The target is a BEN domain-containing protein from Ixodes.

Target sequence: MTHLLKLPSDQRFTKDLMRCIWSIEDLQQRSVTGQASRRLAKLGAVAKQALTPRKVAAVKNALSYYIQHHPNPQAANLQEDHAVRVRQMNNIMTNFLSDLGRPARRRSAE

Starting nanobody (both chains are numbered sequentially): EVQLVESGGGLVQAGDSLRLSCTASGRTSDIFIVAWFRQAPGKEREFVSVIIRGAGYTDYADSVRGRFSISADSAKNTVYLQMNSLKPEDTAVYYCAVRGPGQILSYKRAESYDHWGQGTQVTVSS

Predicted complex (target, then binder):
Amino acid sequence: MTHLLKLPSDQRFTKDLMRCIWSIEDLQQRSVTGQASRRLAKLGAVAKQALTPRKVAAVKNALSYYIQHHPNPQAANLQEDHAVRVRQMNNIMTNFLSDLGRPARRRSAE
Amino acid sequence: EVQLVESGGGLVQAGDSLRLSCTASGRTSDIFIVAWFRQAPGKEREFVSVIIRGAGYTDYADSVRGRFSISADSAKNTVYLQMNSLKPEDTAVYYCAVRGPGQILSYKRAESYDHWGQGTQVTVSS
Repeated sequence: MTHLLKLPSDQRFTKDLMRCIWSIEDLQQRSVTGQASRRLAKLGAVAKQALTPRKVAAVKNALSYYIQHHPNPQAANLQEDHAVRVRQMNNIMTNFLSDLGRPARRRSAE
Repeated sequence: EVQLVESGGGLVQAGDSLRLSCTASGRTSDIFIVAWFRQAPGKEREFVSVIIRGAGYTDYADSVRGRFSISADSAKNTVYLQMNSLKPEDTAVYYCAVRGPGQILSYKRAESYDHWGQGTQVTVSS
């Protein structure tokens, strides 16, 4: 039960909505901001195309709405809890896109 | 269980406007994604428009973009499709649909939706 306090429901909601809004093909070929790190650009990596900003804003608004209807019962300050959880959206999205773009041969079970 | 009722269809001339309504009843609190599809005789259902409630997000099929507008009235559990500059090729039965829990498919695919209205006929004569 304690690992669920790291808000796996926020993560699942965000990922499910992303799969709904974008095709899997788009998700595999894009990044949240479209910016390559300075290190990767120095190594010749090409920045991926950004996710459409209007769609990213929709995910943020939907997550905010979801959090308002699923408050953390342990939170002393609901506004702070909301802000912390919404701030995690970019990390959730980035990790999800990274997982989808991972080469299949890295794991034989994949 | 969710129940959807479409209304507002009819026979109009090319260039006219119509407004369709889709009213939901039952377990409506879980509805996040509402879409309009249409089906002409002998064709598969095709995506027309979608609204994601609470998100301020809408999308449209290319064939209707700029002519159709989707909106919601949350207090009435109703989604509207305003159809302007209607063309004979818009003739179809129009269905509203909602996305059930756990679907991972795109909102443009009919298979993503498991609750459908019975449809309302729109006929556009030239």

All structures and outcomes here come from a prediction model, not measurement, and real binding may differ.

## Variant 1: G54V

Problem: The reference, meaning the best design so far, is the starting nanobody. Its G54, in CDR2, grazes target N61. Is G54V a predicted gain, loss or wash?

Solution: A wash, so the reference stands. Valine meets target A62 and Y65, but binder A55 loses A62, perhaps trading one contact for another.

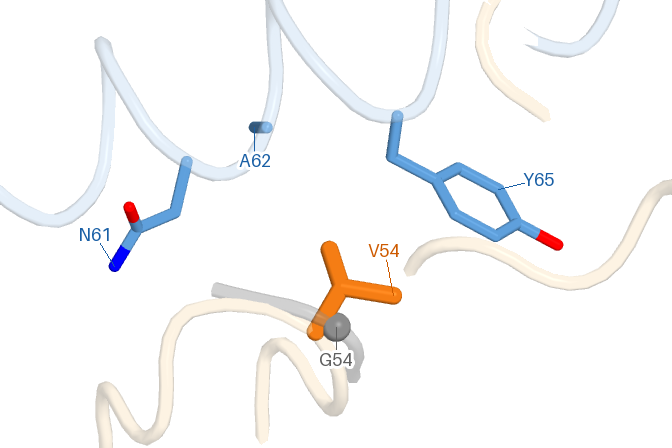
G54V beside target N61, A62 and Y65, with the old side chain gray, the new one orange and target residues blue. Throughout, dashed lines are the polar contacts of just the one model drawn; the text counts only contacts that most of the models share.

## Variant 2: S106L

Problem: Binder S106, in CDR3, brushes target R19 and C20. Is the S106L variant predicted to bind more strongly or more weakly than the reference?

Solution: Neither, and it is not kept. Leucine finds no lasting partner and the binder shifts. New contacts, including binder L105 with target R19, may offset losses such as binder I52 with target I21.

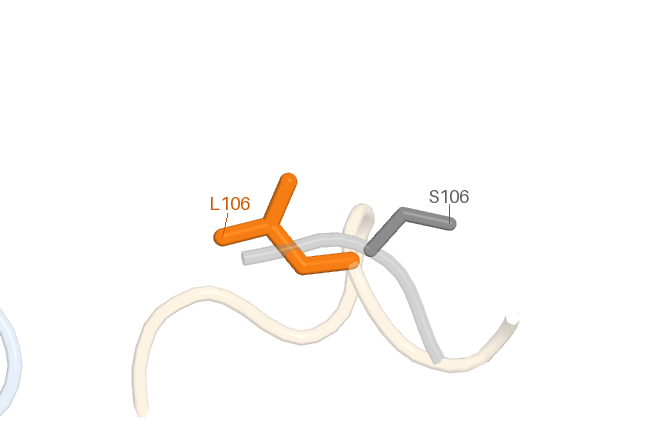
S106L, with the old binder laid onto the new pose and no target residue close enough to draw.

## Variant 3: Y57R

Problem: Binder Y57, in CDR2, lies against target R54, K55 and A58. Is it true that Y57R leaves predicted binding unaffected?

Solution: No, it drops, and tyrosine stays. The variant cannot be placed reliably on the target. A positive charge is plausibly unwelcome beside target R54 and K55.

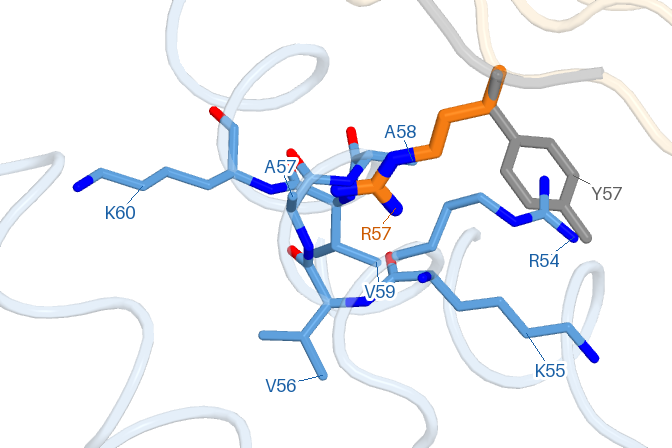
Y57R laid onto the earlier pose, near target R54, K55 and A58.

## Variant 4: Y57L

Problem: Y57L changes the same tyrosine beside target R54, K55 and A58. What does it do to predicted affinity?

Solution: It raises it greatly, and this variant becomes the reference. Leucine settles against target I21 and A58, which probably suit a wholly nonpolar side chain. CDR1 also gains contacts: binder D30 with target H3 and K6, and binder F32 with target L4.

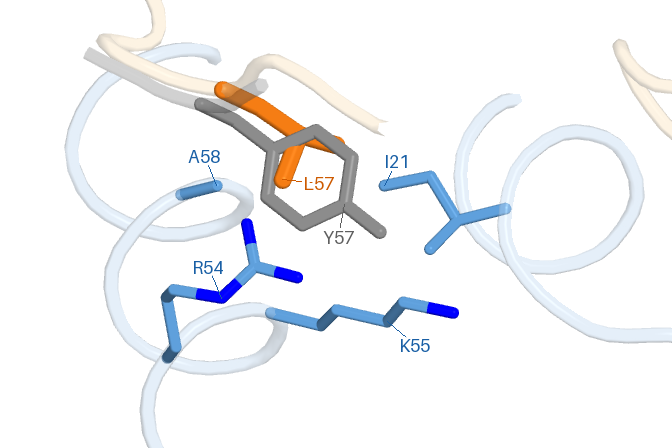
Y57L among target I21, R54, K55 and A58.

## Variant 5: S106G and Y107A

Problem: Binder S106 skims target R19 and C20. Binder Y107 rests on target C20 and I21, with a backbone-to-backbone hydrogen bond to C20. Is S106G with Y107A a predicted gain, loss or wash?

Solution: A large loss, with no dependable pose, and both are dropped. Removing the ring and loosening the loop with glycine could each contribute.

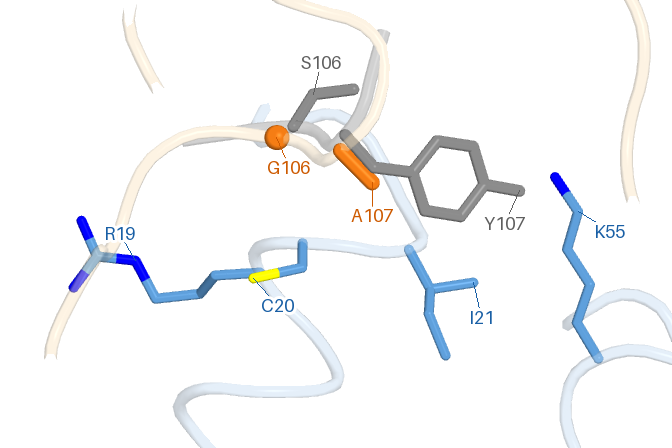
S106G and Y107A laid onto the earlier pose, near target R19, C20, I21 and K55.

## Variant 6: G54T

Problem: Binder G54 lightly touches target N61, A62 and Y65. Does G54T make a stronger or weaker predicted binder?

Solution: Neither, so glycine stays. Threonine meets target Y65 while binder F32 loses it, which may amount to an even exchange.

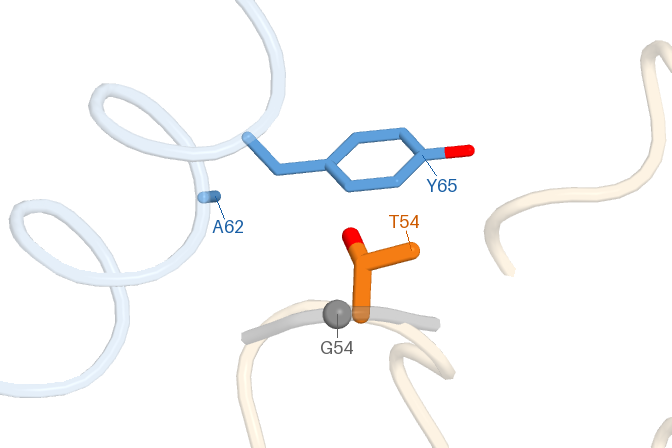
G54T beside target A62 and Y65.

## Variant 7: S106P

Problem: Binder S106 makes only glancing contact with target R19 and C20. Would S106P leave predicted binding unaffected?

Solution: No, it rises, and S106P joins Y57L in the reference. Proline rests against target S23. Its ring may also stiffen the backbone next to binder Y107, which the earlier leucine could not do.

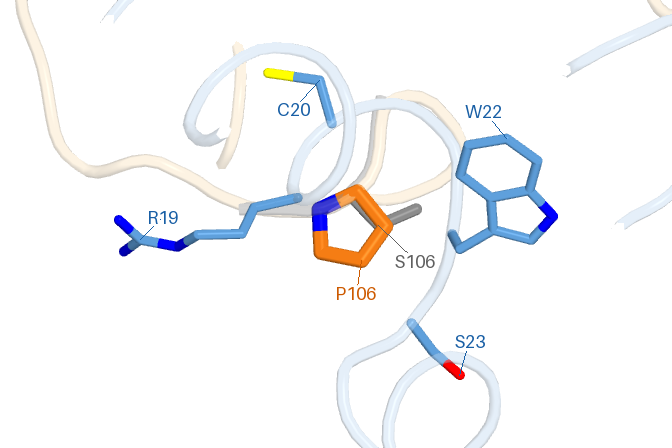
S106P near target R19, C20, W22 and S23.

## Variant 8: I104D

Problem: Binder I104, in CDR3, sits against target M1, D16 and R19. What does I104D do to predicted affinity?

Solution: It lowers it sharply, and isoleucine stays. Aspartate forms a salt bridge with target R19, but this apparently cannot repay the lost nonpolar contact. Its charge may also be repelled by target D16.

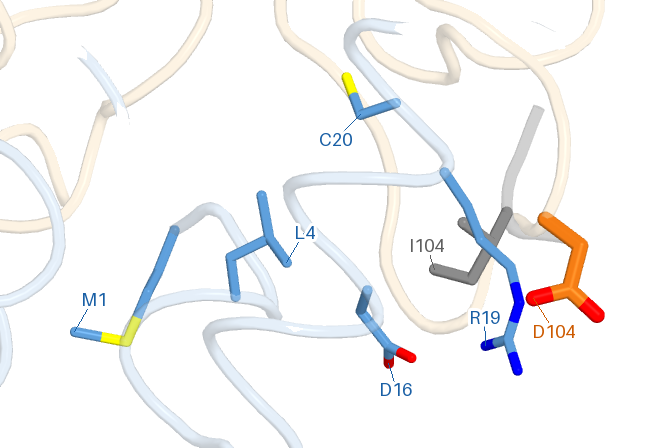
I104D near target M1, D16 and R19.

## Variant 9: I33V and P101L

Problem: Binder I33, in CDR1, contacts target L4 and C20, while binder P101, in CDR3, contacts target T2 and H3. Is I33V with P101L a predicted gain, loss or wash?

Solution: A large loss, and neither is kept. No trustworthy pose emerges. Valine may leave a gap, or CDR3 may change shape without its proline, but the pair cannot separate these causes.

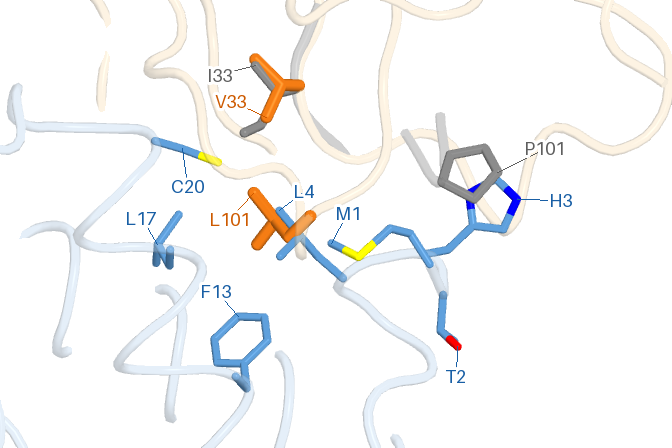
I33V and P101L laid onto the earlier pose, near target T2, H3, L4 and C20.

## Variant 10: G54V

Problem: The reference now carries Y57L and S106P, and its G54 grazes target N61 and Y65. Is G54V predicted to be stronger or weaker in this setting?

Solution: About on par again, and it is set aside. Valine reaches target Y65, a contact that seems to add little by itself.

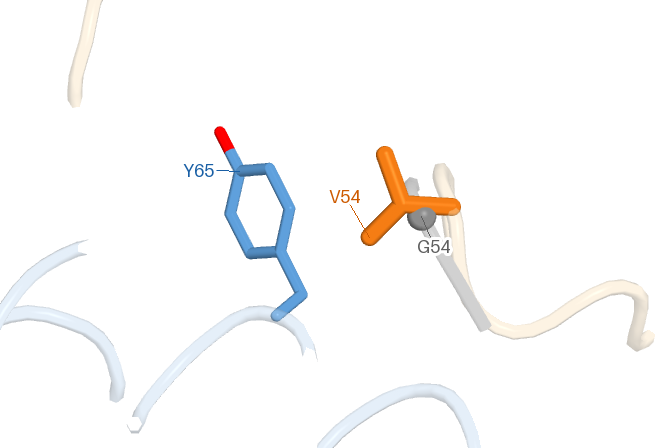
G54V beside target Y65.

## Variant 11: D59W

Problem: Binder D59, in CDR2, forms a salt bridge with target K55. Is it true that D59W leaves predicted binding unaffected?

Solution: No, it falls steeply, and aspartate stays. The binder's placement becomes uncertain. Tryptophan removes the charge pairing and adds considerable bulk, either of which could be responsible.

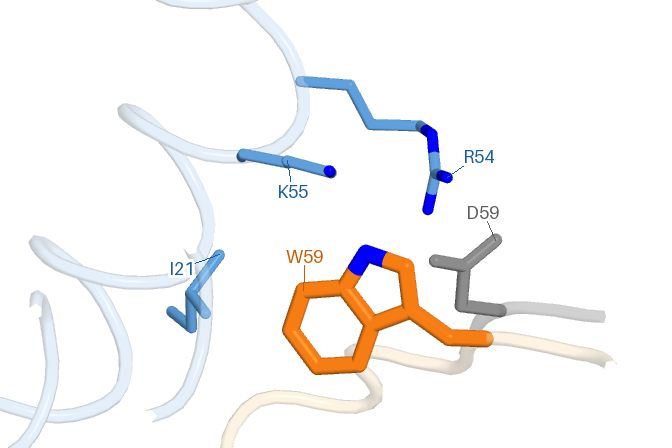
D59W near target I21, R54 and K55.

## Variant 12: R27Q and I52V

Problem: Binder R27, in CDR1, lies near the like-charged target K6, and binder I52, in CDR2, touches target I21. What do R27Q and I52V together do to predicted affinity?

Solution: They lower it and are dropped. Neither new residue holds a contact with the target. Any relief of repulsion may be outweighed by the shorter valine missing I21, though neither substitution is tested alone.

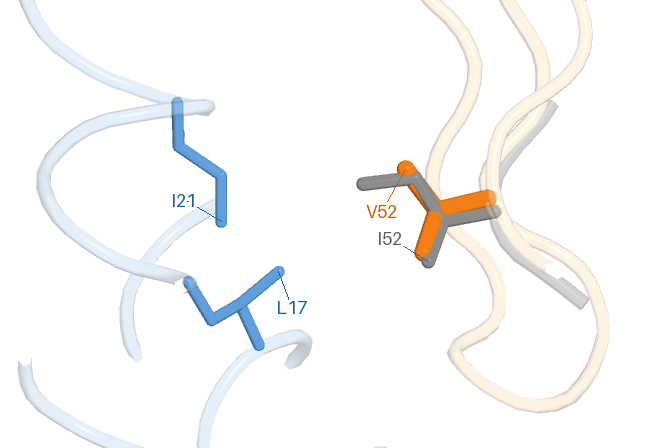
I52V near target L17 and I21.

## Variant 13: G102A

Problem: Binder G102, in CDR3, just brushes target M1. Is G102A a predicted gain, loss or wash?

Solution: A large loss, so glycine stays. Alanine brushes M1 too, but binder D30 packs less against target K6 and binder P106 leaves target S23. The loop may need a backbone shape or tight fit that only glycine allows.

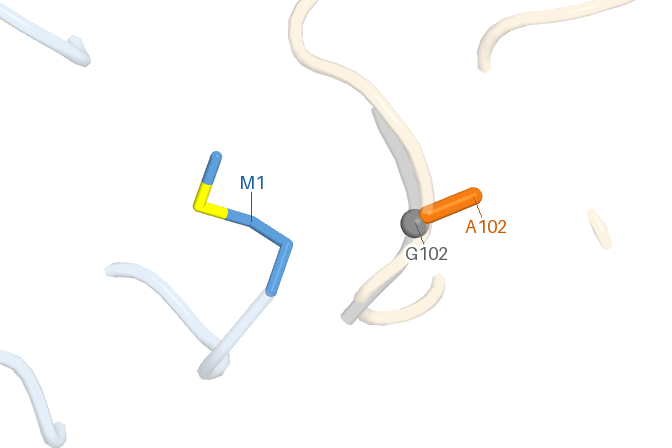
G102A beside target M1.

## Variant 14: L57Y and I104L

Problem: Binder L57 contacts target I21 and A58, and binder I104 contacts target M1, D16 and R19. Does L57Y with I104L give a stronger or weaker predicted binder?

Solution: Weaker, and the reference stands. Tyrosine keeps only A58, and leucine merely grazes R19. The binder shifts, its D30 leaving target H3 and K6 for a hydrogen bond to target H70. Undoing the helpful Y57L is a likely cause, but I104L may share the cost.

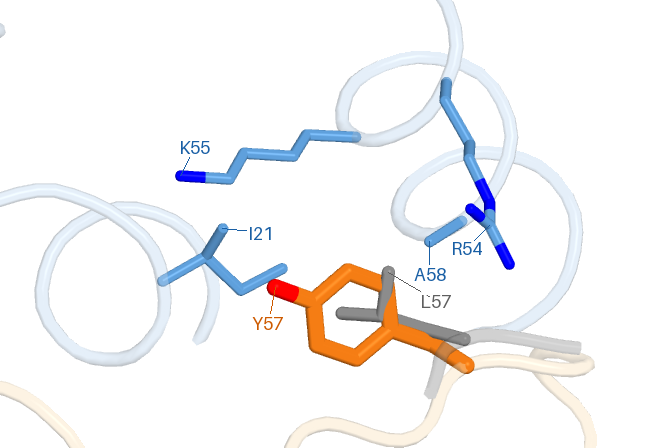
L57Y among target I21, R54, K55 and A58.

## Variant 15: F32V and I33W

Problem: In CDR1, binder F32 nestles among target L4, L5, F13 and Y65, and binder I33 meets target L4 and C20. Would F32V with I33W leave predicted binding unaffected?

Solution: No, it drops heavily, with no reliable pose, and both are discarded. Shrinking one side chain and enlarging its neighbor probably spoils the fit to this hydrophobic patch, though their shares are unknown.

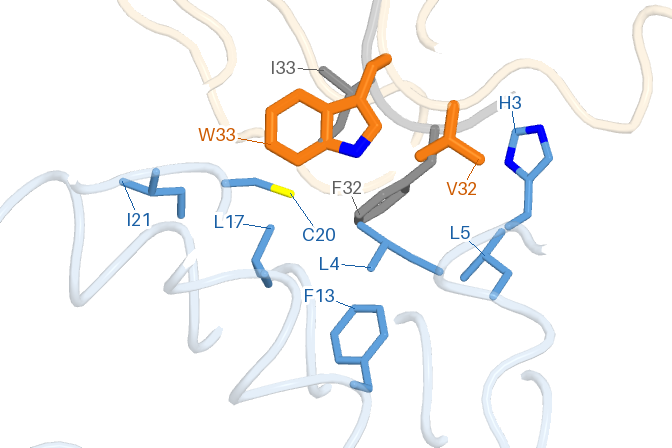
F32V and I33W near target L4, L5, F13 and C20.

## Variant 16: G54V and G56D

Problem: In CDR2, binder G54 skims target N61 and Y65, while binder G56 has no regular partner. What do G54V and G56D do to predicted affinity?

Solution: They raise it, and both enter the reference. Valine meets target Y65, aspartate grazes target N61, and binder I52 loses target I21. Since G54V alone was neutral on the same reference, the gain points to G56D or the combination. The contacts do not explain it, though a negative charge may suit this basic target helix.

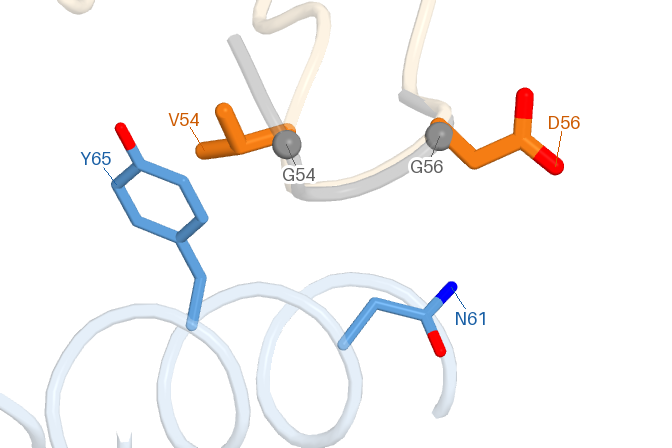
G54V and G56D beside target N61 and Y65.

## Variant 17: V54M and Q103W

Problem: Binder V54 leans on target Y65, and binder Q103, in CDR3, brushes target M1. Is V54M with Q103W a predicted gain, loss or wash?

Solution: A large loss, and neither is kept. Methionine retains Y65, while tryptophan finds no stable partner. Binder D30 loses its salt bridge to target K6, and binder F32 loses target L4 and F13, suggesting that added bulk at either site unsettles CDR1.

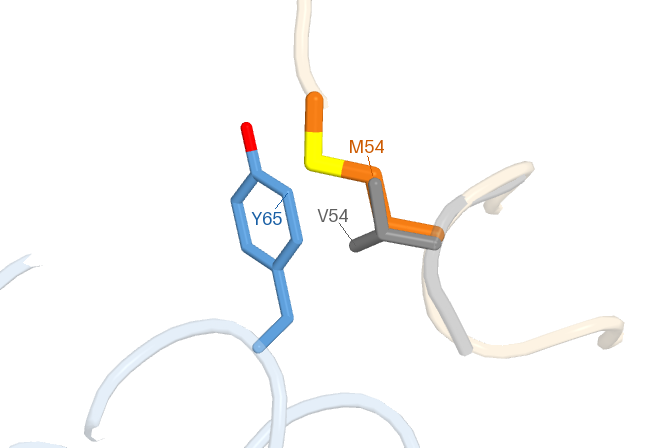
V54M beside target Y65.

## Variant 18: L57F

Problem: Binder L57 rests on target I21 and A58. Is the L57F variant predicted to be stronger or weaker than the reference?

Solution: Neither, so leucine stays. Phenylalanine lies against target R54, K55 and A58. Binder F32 gains target L17 and binder R99 gains target C20, but binder D59 loses its salt bridge to K55. A ring evidently fits, so tyrosine's drawback may be its hydroxyl, though the backgrounds differ.

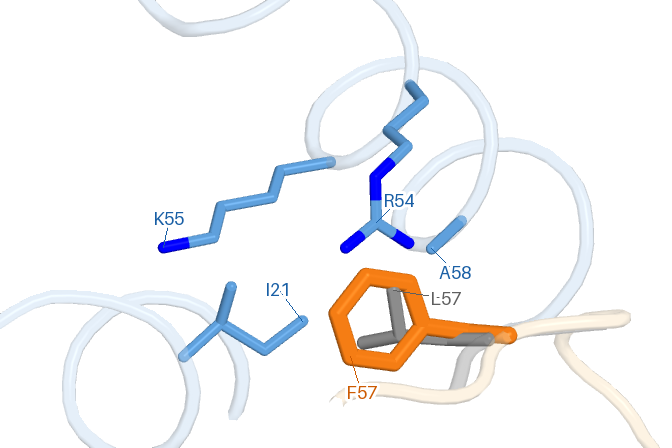
L57F among target I21, R54, K55 and A58.

## Variant 19: P101L and I104P

Problem: Binder P101 contacts target T2 and H3, and binder I104 contacts target D16 and R19. Would P101L with I104P leave predicted binding unaffected?

Solution: Yes, essentially, and the reference stands. Leucine reaches target F13 and proline keeps D16 and R19, perhaps offsetting the loss of binder D30's contacts with target H3 and K6 and binder F32's with target L4. That P101L is tolerated here casts suspicion on I33V in variant 9, without isolating it.

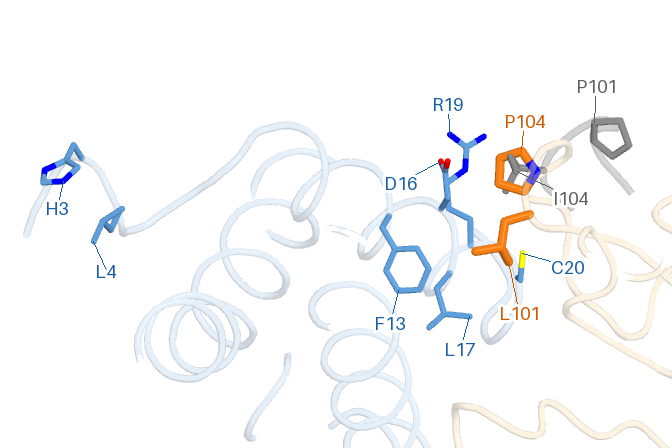
P101L and I104P near target H3, F13, D16 and R19.

## What the predictions favor

The best design is variant 16, carrying G54V, G56D, Y57L and S106P. Its modelled interface is confident, and its predicted binding is far better than the starting nanobody's.

Final sequence: EVQLVESGGGLVQAGDSLRLSCTASGRTSDIFIVAWFRQAPGKEREFVSVIIRVADLTDYADSVRGRFSISADSAKNTVYLQMNSLKPEDTAVYYCAVRGPGQILPYKRAESYDHWGQGTQVTVSS

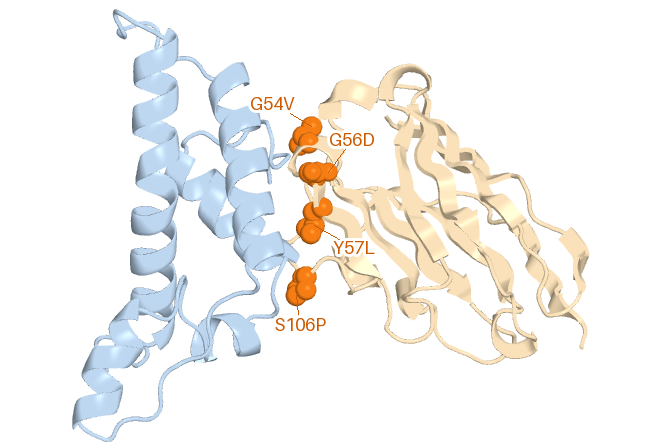
The final complex, with the target pale blue, the binder pale orange and the side chains that differ from the start as orange spheres.

In CDR2, the predictions favor leucine or phenylalanine at binder position 57, near target A58, and D59 paired with target K55. Binder V54, against target Y65, helps only when accompanied by D56. Backbone hydrogen bonds join binder A55 and T58 to target N61 and R54, respectively.

In CDR1, they favor keeping the aromatic F32 against target L4, L5 and F13, the aliphatic I33 against target C20, and the acidic D30 beside target K6. In CDR3, they favor glycine at 102, a nonpolar residue at 104 over target D16 and R19, proline at 106 by target S23, and Y107 against target C20 and I21.

They disfavor arginine or tyrosine at binder position 57, tryptophan at 59, alanine at 102 and aspartate at 104. Paired substitutions that resize F32, I33, I52 or Y107, or add bulk at 54 and 103, also fare poorly, though the blame within each pair remains uncertain.